The target is a surface-adhesin E family protein from Crenobacter sp. SG2303.

Target sequence: MKTWYLIALATVAAPALASPSHWQTAGKTNNGNIVQVDSANMSSDGDVIHARLRVEYKPPVTVGKIGLVSSMHIDAAFRCRTMETSARQLVMYHDERKNDVALREDLPPDGFGQEPDGSIGDIALHYLCRGYATP

Starting nanobody, numbered sequentially rather than by an antibody scheme: QVQLVESGGRLVQTGGSLRLSCAASGDINSDYLIGWFRQAPGKEREFVAAIPWSGGRTYYADSVAGRFTISRDNAKNTVALQMNSLKPEDTAIYYCAAMFRYFNRARTEYWGQGTQVTVSS

Structure prediction before any mutation:
């Protein structure tokens, strides 16, 4: 009994590839820093949106011993019913284009908190929650 | 680099007033809060007051609210703490601090050397 076998290409599951970022401008802070939201990497659970923010510093800022920071990414939750935020992780970049990371920090789960008017979180909440209607 | 230099600490009587000043120089910008912490002997350093470097909403510890006022003088690159109705429990070393704001948090990145305030009975 001759068995003809095809070489089965083992579909090695590639590492989970994140969708390419798609930065949408949400606004600017009072000092001119650009706030963006990654529209390609969002999810929601009820009135809570999970998203990544990007802050572009204009000009780059010195952050103590961390040094010069040109941009930052923030992974956070945004509760639209209460207009509150909860940060999960941040990454500060010396140069994002070179993936030159200045700091990566997981943030302790502190629960949801209010954002001052015109803050990074306030701008992001208004952008992300603009379609939300309280029942 | 940011340098913070406090001045104005001295001995005052209970019920008196005192104005502290903090001169800031270097790479400080609108992403910072600047303000004051204090440390009494044998106690942890505690928050007192803060103001955005660009001006705006001020923040106070409950223990000083209504008695202390923080303000910024843009022309002099200084932040001042006006302390009224001083009590013996206000006796501490007062430190100027610059706190980088990010999202809903702030990190203290720079400290001054401190100035002694003593409130006598």
């Amino acid at each position: 009994m001759k068995t003809w076998y095809l070489i089965a290409l083992a579909t090695v599951a590639a590492p989970a590839l994140a969708s390419p970022s798609h930065w949408q401008t949400a606004g600017k802070t009072n000092n001119g820093n650009i706030v963006q939201v990654d529209s390609a990497n969002m999810s929601s659970d009820g009135d809570v949106i999970h998203a990544r923010l990007r802050v572009e510093y204009k000009p780059p800022v010195t952050v103590g011993k961390i040094g010069l920071v040109s941009s930052m990414h923030i992974d956070a939750a945004f509760r639209c019913r209460t207009m509150e935020t909860s940060a999960r992780q941040l990454v500060m970049y010396h140069d994002e284009r070179k993936n030159d990371v200045a700091l990566r920090e997981d943030l302790p789960p502190d629960g949801f908190g209010q954002e001052p008017d015109g803050s990074i979180g306030d701008i992001a909440l208004h952008y992300l929650c603009r379609g939300y209607a309280t029942p | 680099q940011v340098q913070l230099v406090e001045s104005g600490g001295r001995l005052v009587q209970t019920g008196g007033s005192l104005r502290l000043s903090c001169a800031a120089s270097g790479d400080i910008n609108s992403d910072y809060l600047i303000g004051w912490f204090r440390q009494a002997p044998g106690k942890e350093r505690e928050f007192v007051a803060a103001i955005p470097w660009s001006g705006g909403r001020t923040y106070y510890a409950d223990s000083v609210a209504g008695r202390f006022t923080i303000s910024r003088d843009n022309a002099k690159n200084t932040v001042a703490l006006q302390m009224n109705s001083l009590k013996p429990e206000d006796t501490a070393i007062y430190y100027c601090a610059a706190m980088f704001r990010y999202f809903n948090r702030a990190r203290t990145e720079y400290w001054g050397q401190g100035t002694q305030v003593t409130v006598s009975s």

All structures and mutation effects here are inferred from computational predictions, not measured.

What happens on changing the binder's phenylalanine 100 to leucine and tyrosine 110 to serine, both in its CDR3 loop?

The calculation strongly disfavors the pair, and the starting design remains the incumbent, the best so far. Phe100 originally rests against target Tyr57, Val61, Val63 and Met92, while Tyr110 hydrogen-bonds to the target's Gly64 backbone. The variant cannot be placed reliably, and neither mutation can be blamed alone.

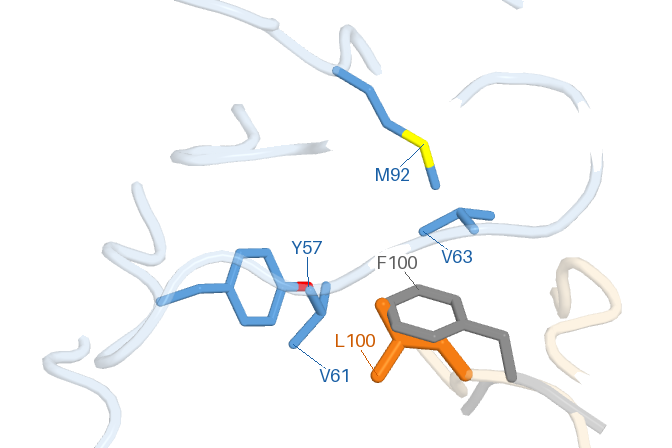
Phenylalanine 100 (gray) to leucine (orange), with target Tyr57, Val61, Val63 and Met92 in blue. Each close-up shows one of several predicted models, with close polar atoms joined by dashes; some don't hold up in repeat predictions, and the text doesn't count them.

How does arginine 101 to tyrosine fare in CDR3?

It is favored and carried forward. The arginine has no stable partner, whereas Tyr101 grazes target Glu115, Pro116 and Ser119. Binder Ser30 and Tyr102 gain hydrogen bonds to target Asn31 and Glu105 respectively, so the benefit may be partly indirect.

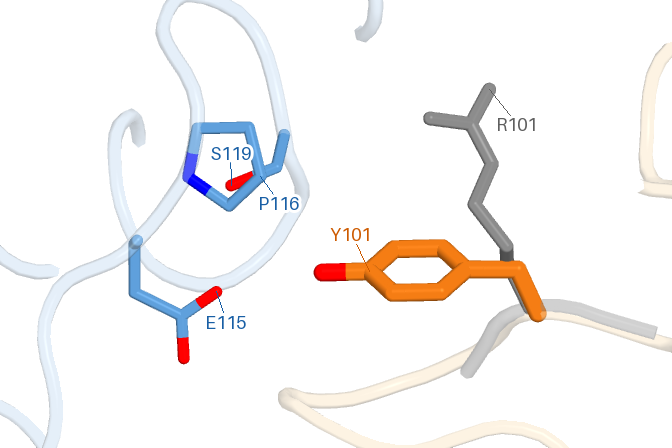
Arginine 101 to tyrosine, beside target Glu115, Pro116 and Ser119.

What about serine 54 to glycine and glycine 55 to aspartate in CDR2, with glutamate 109 to leucine in CDR3?

The calculation favors this step, and all three join the incumbent. Asp55 meets target Asn30 and bonds through its backbone to Asn31, which binder residue 54 still only brushes. Leu109 keeps the glutamate's contacts with target Val63 and Gly64. A nonpolar side chain plausibly suits that patch better, though its contribution is not isolated.

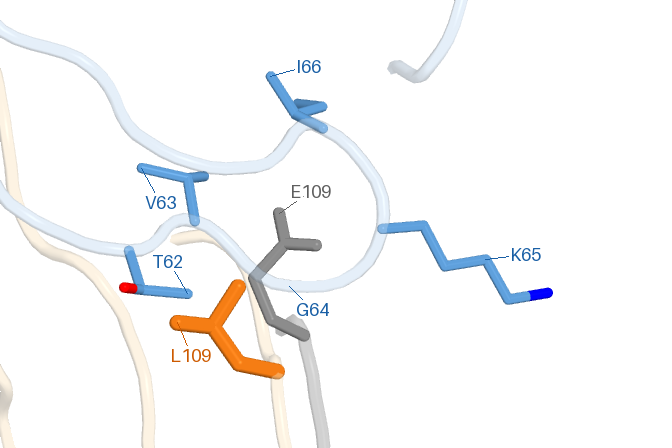
Glutamate 109 to leucine, near target Val63 and Gly64.

What follows from phenylalanine 103 to valine and asparagine 104 to tyrosine in CDR3?

This pair is disfavored. Phe103 fills a largely hydrophobic target pocket formed by Leu53, Ile74, Ala76, Phe78, Thr85, Ala87, Ile120 and Gly121. Valine reaches only part of it, a loss that may outweigh Tyr104 settling against target Phe112 and Gly113.

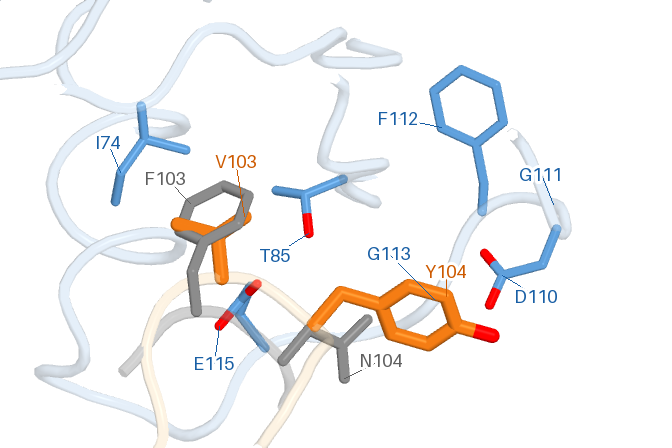
Phenylalanine 103 to valine and asparagine 104 to tyrosine, with target Ile74, Thr85 and Phe112.

How does CDR3 respond to phenylalanine 100 to isoleucine, phenylalanine 103 to leucine and alanine 106 to isoleucine?

The calculation is essentially indifferent, so the incumbent stays. Ile100 retains only target Val63, Leu103 reaches most of the pocket, and Ile106 finds no lasting partner. Neither ring appears indispensable, although new contacts from binder Tyr101 and Asn104 to target Glu115 may compensate.

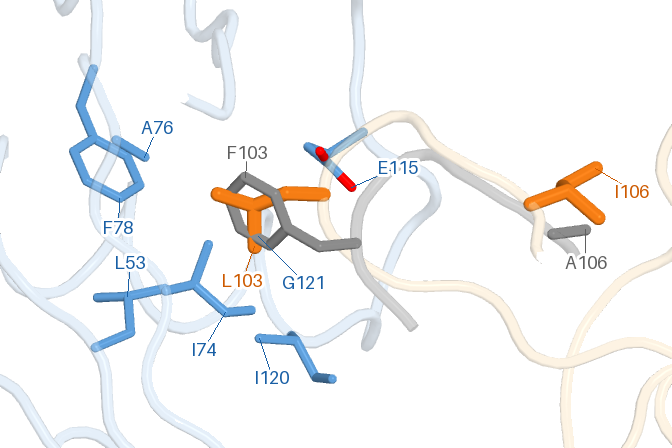
Phenylalanine 103 to leucine and alanine 106 to isoleucine, with target Leu53, Ile74 and Phe78.

What comes of arginine 57 to lysine in CDR2 and phenylalanine 103 to methionine in CDR3?

The result is about level, and neither is kept. Lys57 trades contact with target Pro116 for a salt bridge to Asp117. Flexible, nonpolar Met103 covers much of the pocket, suggesting that hydrophobic bulk matters more there than aromaticity.

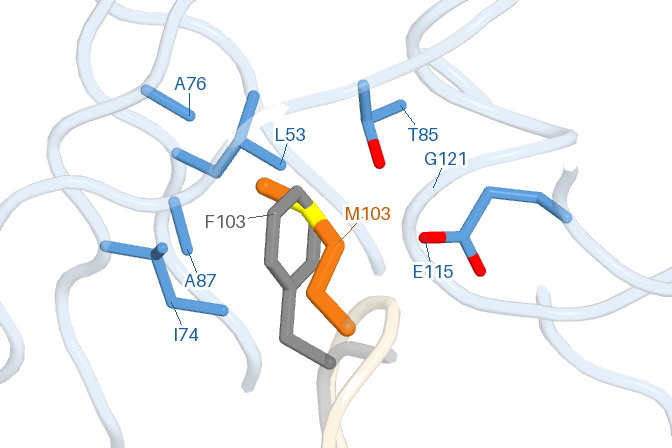
Phenylalanine 103 to methionine, among target Ile74, Ala76 and Ala87.

What about aspartate 27 to threonine in CDR1, with leucine 109 to glycine and tyrosine 110 to histidine in CDR3?

These are heavily disfavored. Without a side chain, Gly109 loses target Val63 and only skims Gly64. Thr27 loses a faint contact with target Thr62, and His110 remains peripheral. The binder shifts and CDR1 loses contacts with target Val61 and Asn31, perhaps because the leucine helps brace this edge.

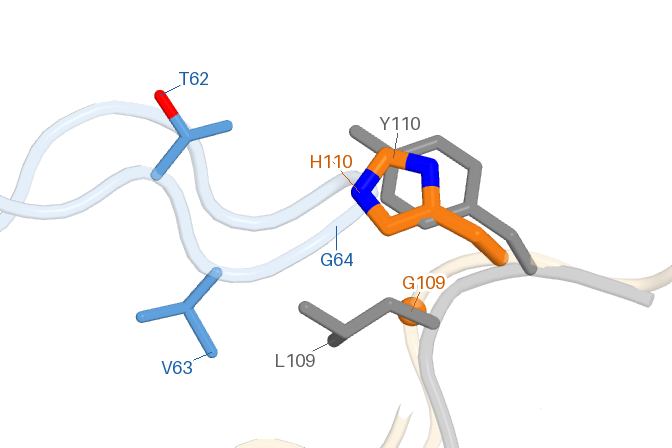
Leucine 109 to glycine and tyrosine 110 to histidine, beside target Thr62, Val63 and Gly64.

What does serine 30 to threonine do in CDR1?

It is neither favored nor disfavored, and serine stays. Both residues bond to target Asn31 through their own backbone, an interaction that an extra methyl group need not disturb.

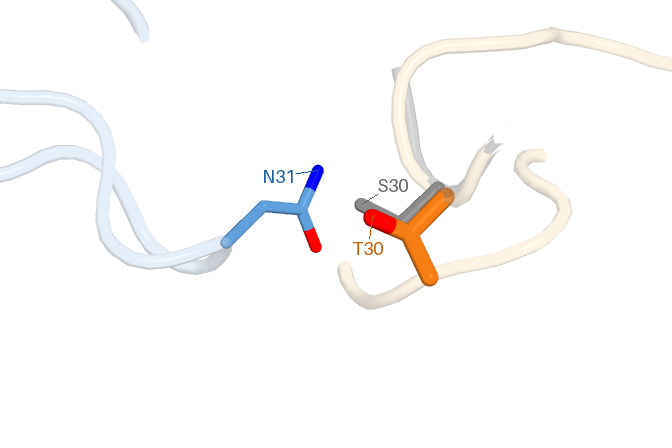
Serine 30 to threonine, beside target Asn31.

How does alanine 106 to leucine fare in CDR3?

The calculation shows no real preference, leaving the incumbent in place. Leu106 reaches target Trp4 where alanine has no partner, but binder Asp31 and Phe100 lose packing against target Tyr57 and Met92 respectively. Gains and losses may cancel.

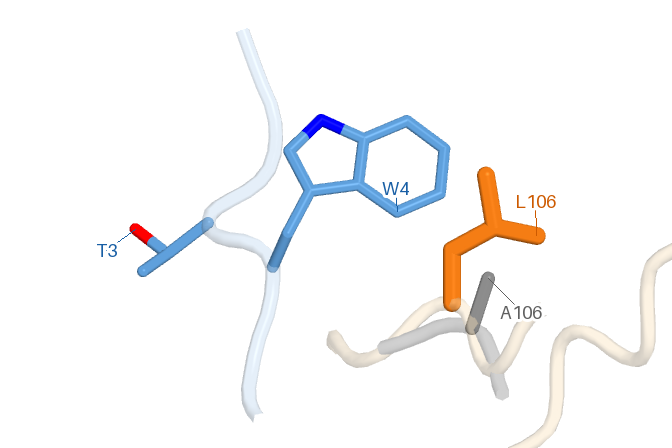
Alanine 106 to leucine, near target Thr3 and Trp4.

What follows from tyrosine 32 to aspartate in CDR1 and tyrosine 102 to phenylalanine in CDR3?

The calculation disfavors them. Asp32 gives up the tyrosine's contact with target Val61 and its bond to the Thr62 backbone. Lacking a hydroxyl, Phe102 loses the bond to target Glu105, and it exchanges Met72 and Met92 for Leu107 while keeping Leu90. Either mutation could be responsible.

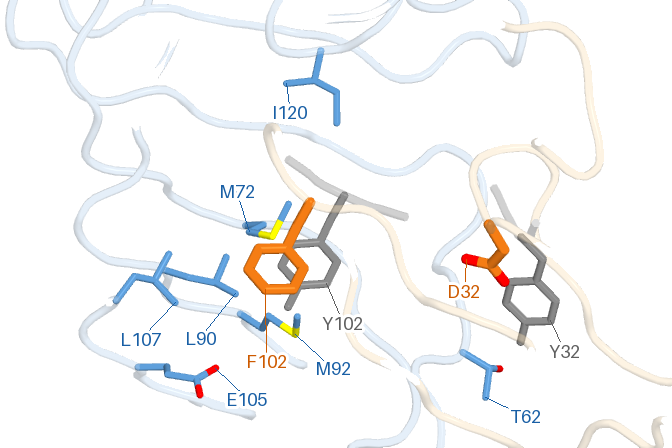
Tyrosine 102 to phenylalanine and tyrosine 32 to aspartate, with target Thr62, Leu90 and Glu105.

What if proline 52 to alanine in CDR2 accompanies phenylalanine 103 to leucine, alanine 106 to leucine and threonine 108 to isoleucine in CDR3?

The combination is favored and becomes the incumbent. Leu103 touches less of the pocket, keeping target Ile74, Thr85, Ala87 and Ile120, and the other three positions have no stable contact before or after. Binder Asn104 gains a backbone bond to target Glu115, but does so in neutral steps too. The contacts do not clearly explain this gain.

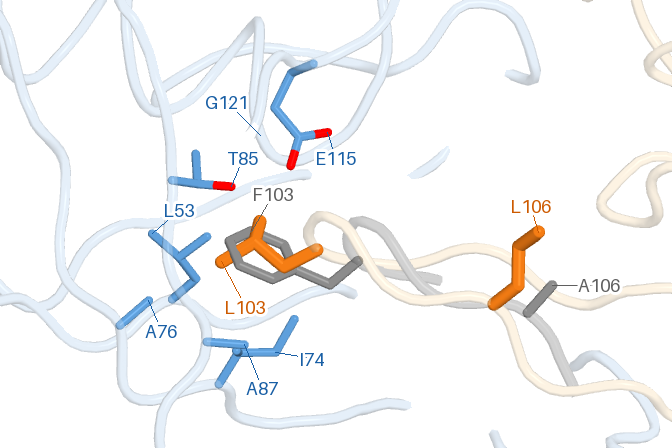
Phenylalanine 103 to leucine and alanine 106 to leucine, with target Ile74, Thr85 and Ala87.

What comes of tyrosine 32 to methionine, tyrosine 59 to leucine, tyrosine 101 to leucine and tyrosine 102 to aspartate, across all three binder loops?

This step is strongly disfavored, with no dependable binding arrangement. In the incumbent, these rings lie against target Val61, Pro116, Glu115, Met72 and Leu90. Removing them and putting a charge beside the last two plausibly costs substantial packing.

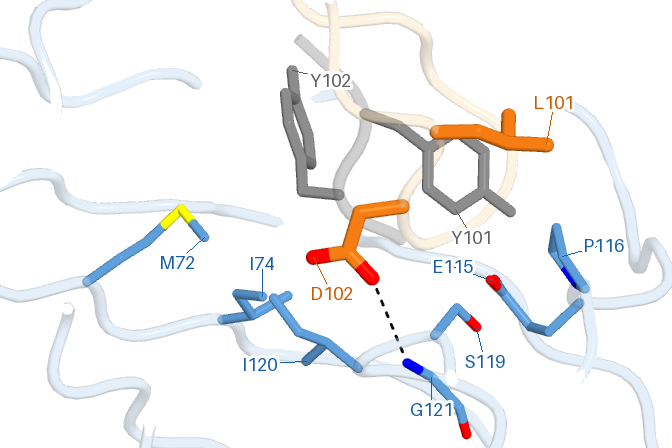
Tyrosine 102 to aspartate and tyrosine 101 to leucine, with target Met72, Glu115 and Pro116.

What about tyrosine 32 to serine in CDR1, plus phenylalanine 100 to tryptophan, tyrosine 102 to tryptophan and leucine 103 to asparagine in CDR3?

The calculation disfavors these by a wide margin and leaves the binder's placement uncertain. Serine lacks the ring that covers target Val61, the tryptophans may crowd their sites, and asparagine offers the hydrophobic pocket a polar amide. These possible costs cannot be separated.

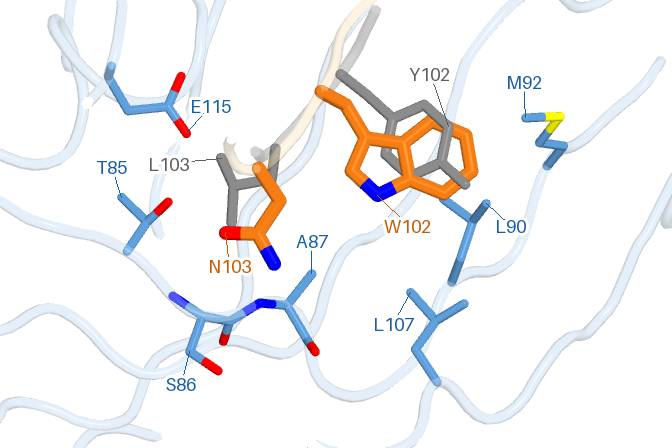
Tyrosine 102 to tryptophan and leucine 103 to asparagine, overlaid on the incumbent's pose near target Thr85, Ala87 and Leu90.

How do serine 30 to tyrosine, aspartate 55 to glutamate, arginine 57 to tyrosine and leucine 103 to aspartate fare across the binder's loops?

They are sharply disfavored, and no trustworthy complex emerges. The first three positions previously meet target Asn31, Asn30 and Asp117 respectively. Burying a charge in place of Leu103 is a likely liability, though it is not tested alone.

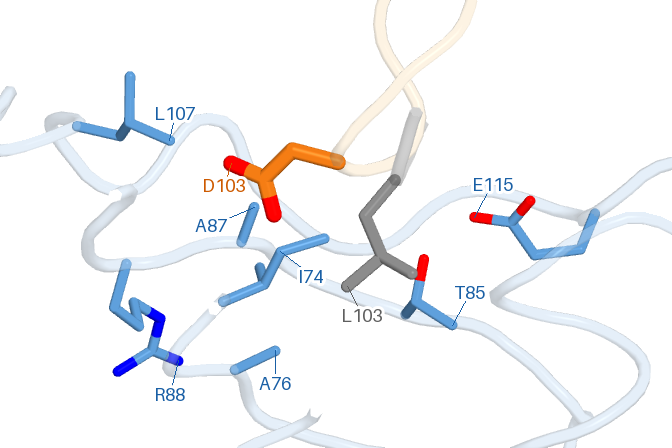
Leucine 103 to aspartate, overlaid on the incumbent's pose near target Ile74, Thr85 and Ala87.

What happens with tyrosine 102 to tryptophan and leucine 103 to tyrosine in CDR3?

The calculation strongly disfavors the pair and cannot settle the binder's position. Tryptophan may fit poorly where Tyr102 meets target Met72 and Leu90. Since the pocket accepts phenylalanine, any trouble from Tyr103 would more likely come from its hydroxyl than its ring.

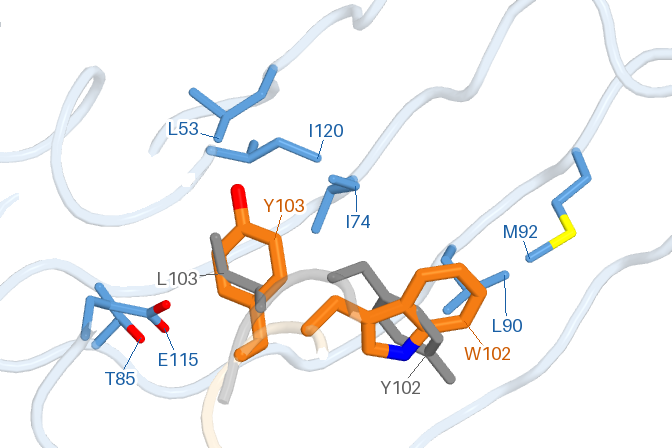
Leucine 103 to tyrosine and tyrosine 102 to tryptophan, with target Ile74, Leu90 and Met92.

How does CDR1 respond to asparagine 29 to serine and serine 30 to glutamine?

This pair is favored, and both enter the incumbent. Ser29 loosens the contact with target Val61. Gln30 preserves the backbone bond to target Asn31, packs against that residue and adds bonds to the target backbone at Asn31 and Lys58. The reach of its amide plausibly explains the gain, although Ser29 may contribute.

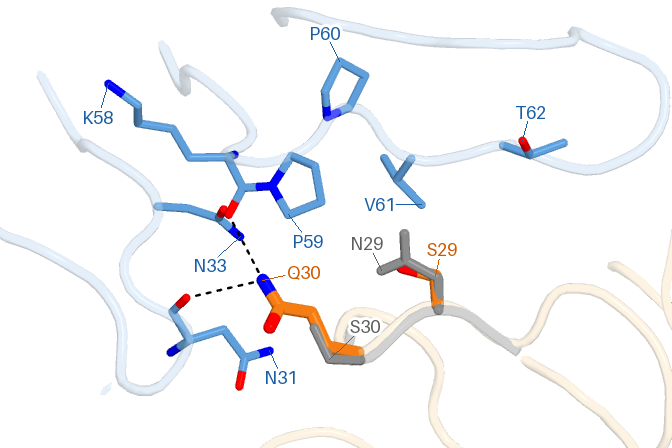
Serine 30 to glutamine and asparagine 29 to serine, near target Asn31, Lys58 and Val61.

What follows from glutamine 30 to serine in CDR1, with tyrosine 101 to lysine and leucine 109 to glutamate in CDR3?

Together they are heavily disfavored. Ser30 merely brushes target Asn31. Lys101 forms a salt bridge with target Glu115 but abandons Pro116, and Glu109 returns a charge to target Val63 and Gly64. The new ion pair apparently cannot offset the lost bonds and packing.

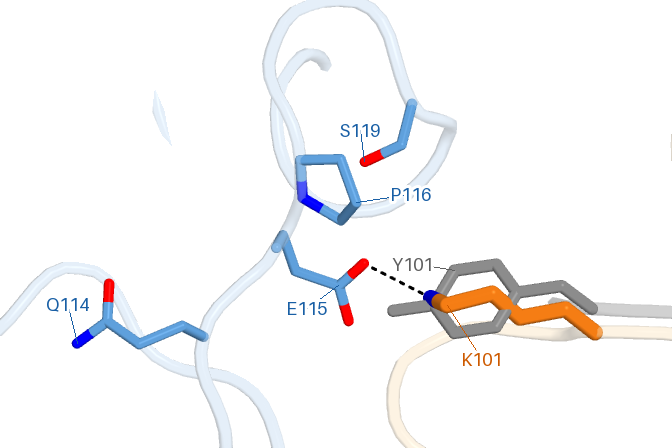
Tyrosine 101 to lysine, beside target Glu115 and Pro116.

What if tyrosine 32 to serine in CDR1 joins tyrosine 101 to methionine, arginine 105 to tyrosine and arginine 107 to glutamine in CDR3?

The calculation strongly disfavors this set. Ser32 lets go of target Val61 and Thr62, and Met101 of target Glu115 and Pro116. Tyr105 keeps target Leu107, but replacing the arginines removes the salt bridges to target Asp110 and Glu105. Lost packing and lost charge pairing may both matter.

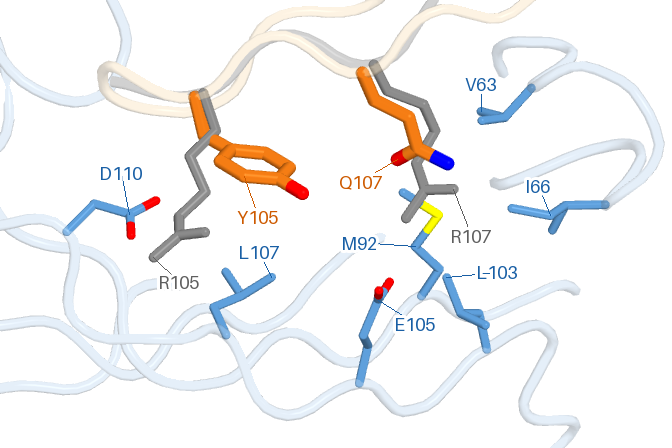
Arginine 105 to tyrosine and arginine 107 to glutamine, with target Glu105, Leu107 and Asp110.

The best design overall, strongly favored over the start, carries Ser29, Gln30, Ala52, Gly54, Asp55, Tyr101, Leu103, Leu106, Ile108 and Leu109.

Final sequence: QVQLVESGGRLVQTGGSLRLSCAASGDISQDYLIGWFRQAPGKEREFVAAIAWGDGRTYYADSVAGRFTISRDNAKNTVALQMNSLKPEDTAIYYCAAMFYYLNRLRILYWGQGTQVTVSS

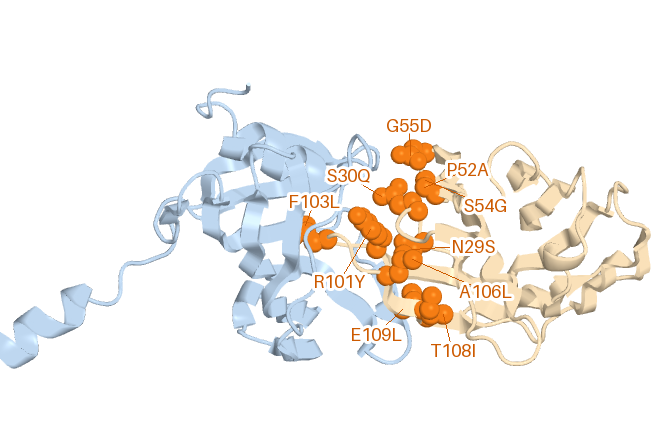
The final complex, with the target pale blue, the binder pale orange and side chains that differ from the start as orange spheres.

The predictions favor a binder anchored through CDR3. Position 103 suits a sizeable nonpolar side chain, such as leucine, phenylalanine or methionine. Around it, Phe100, Tyr102 and Leu109 cover hydrophobic target surface, Tyr101 lies on target Glu115 and Pro116, and Arg105 and Arg107 pair with target Asp110 and Glu105. From the other loops, the favored design uses the Tyr32 ring against target Val61, and polar Gln30, Asp31 and Asp55 to hydrogen-bond around target Asn30, Asn31 and Asn33.

The predictions disfavor combinations that put a small, polar or charged residue at binder position 103, replace Tyr32 or Tyr102, put glycine or glutamate at 109, or remove both salt-bridging arginines. Each warning comes from mutations made together, so the cost of any single one remains an inference.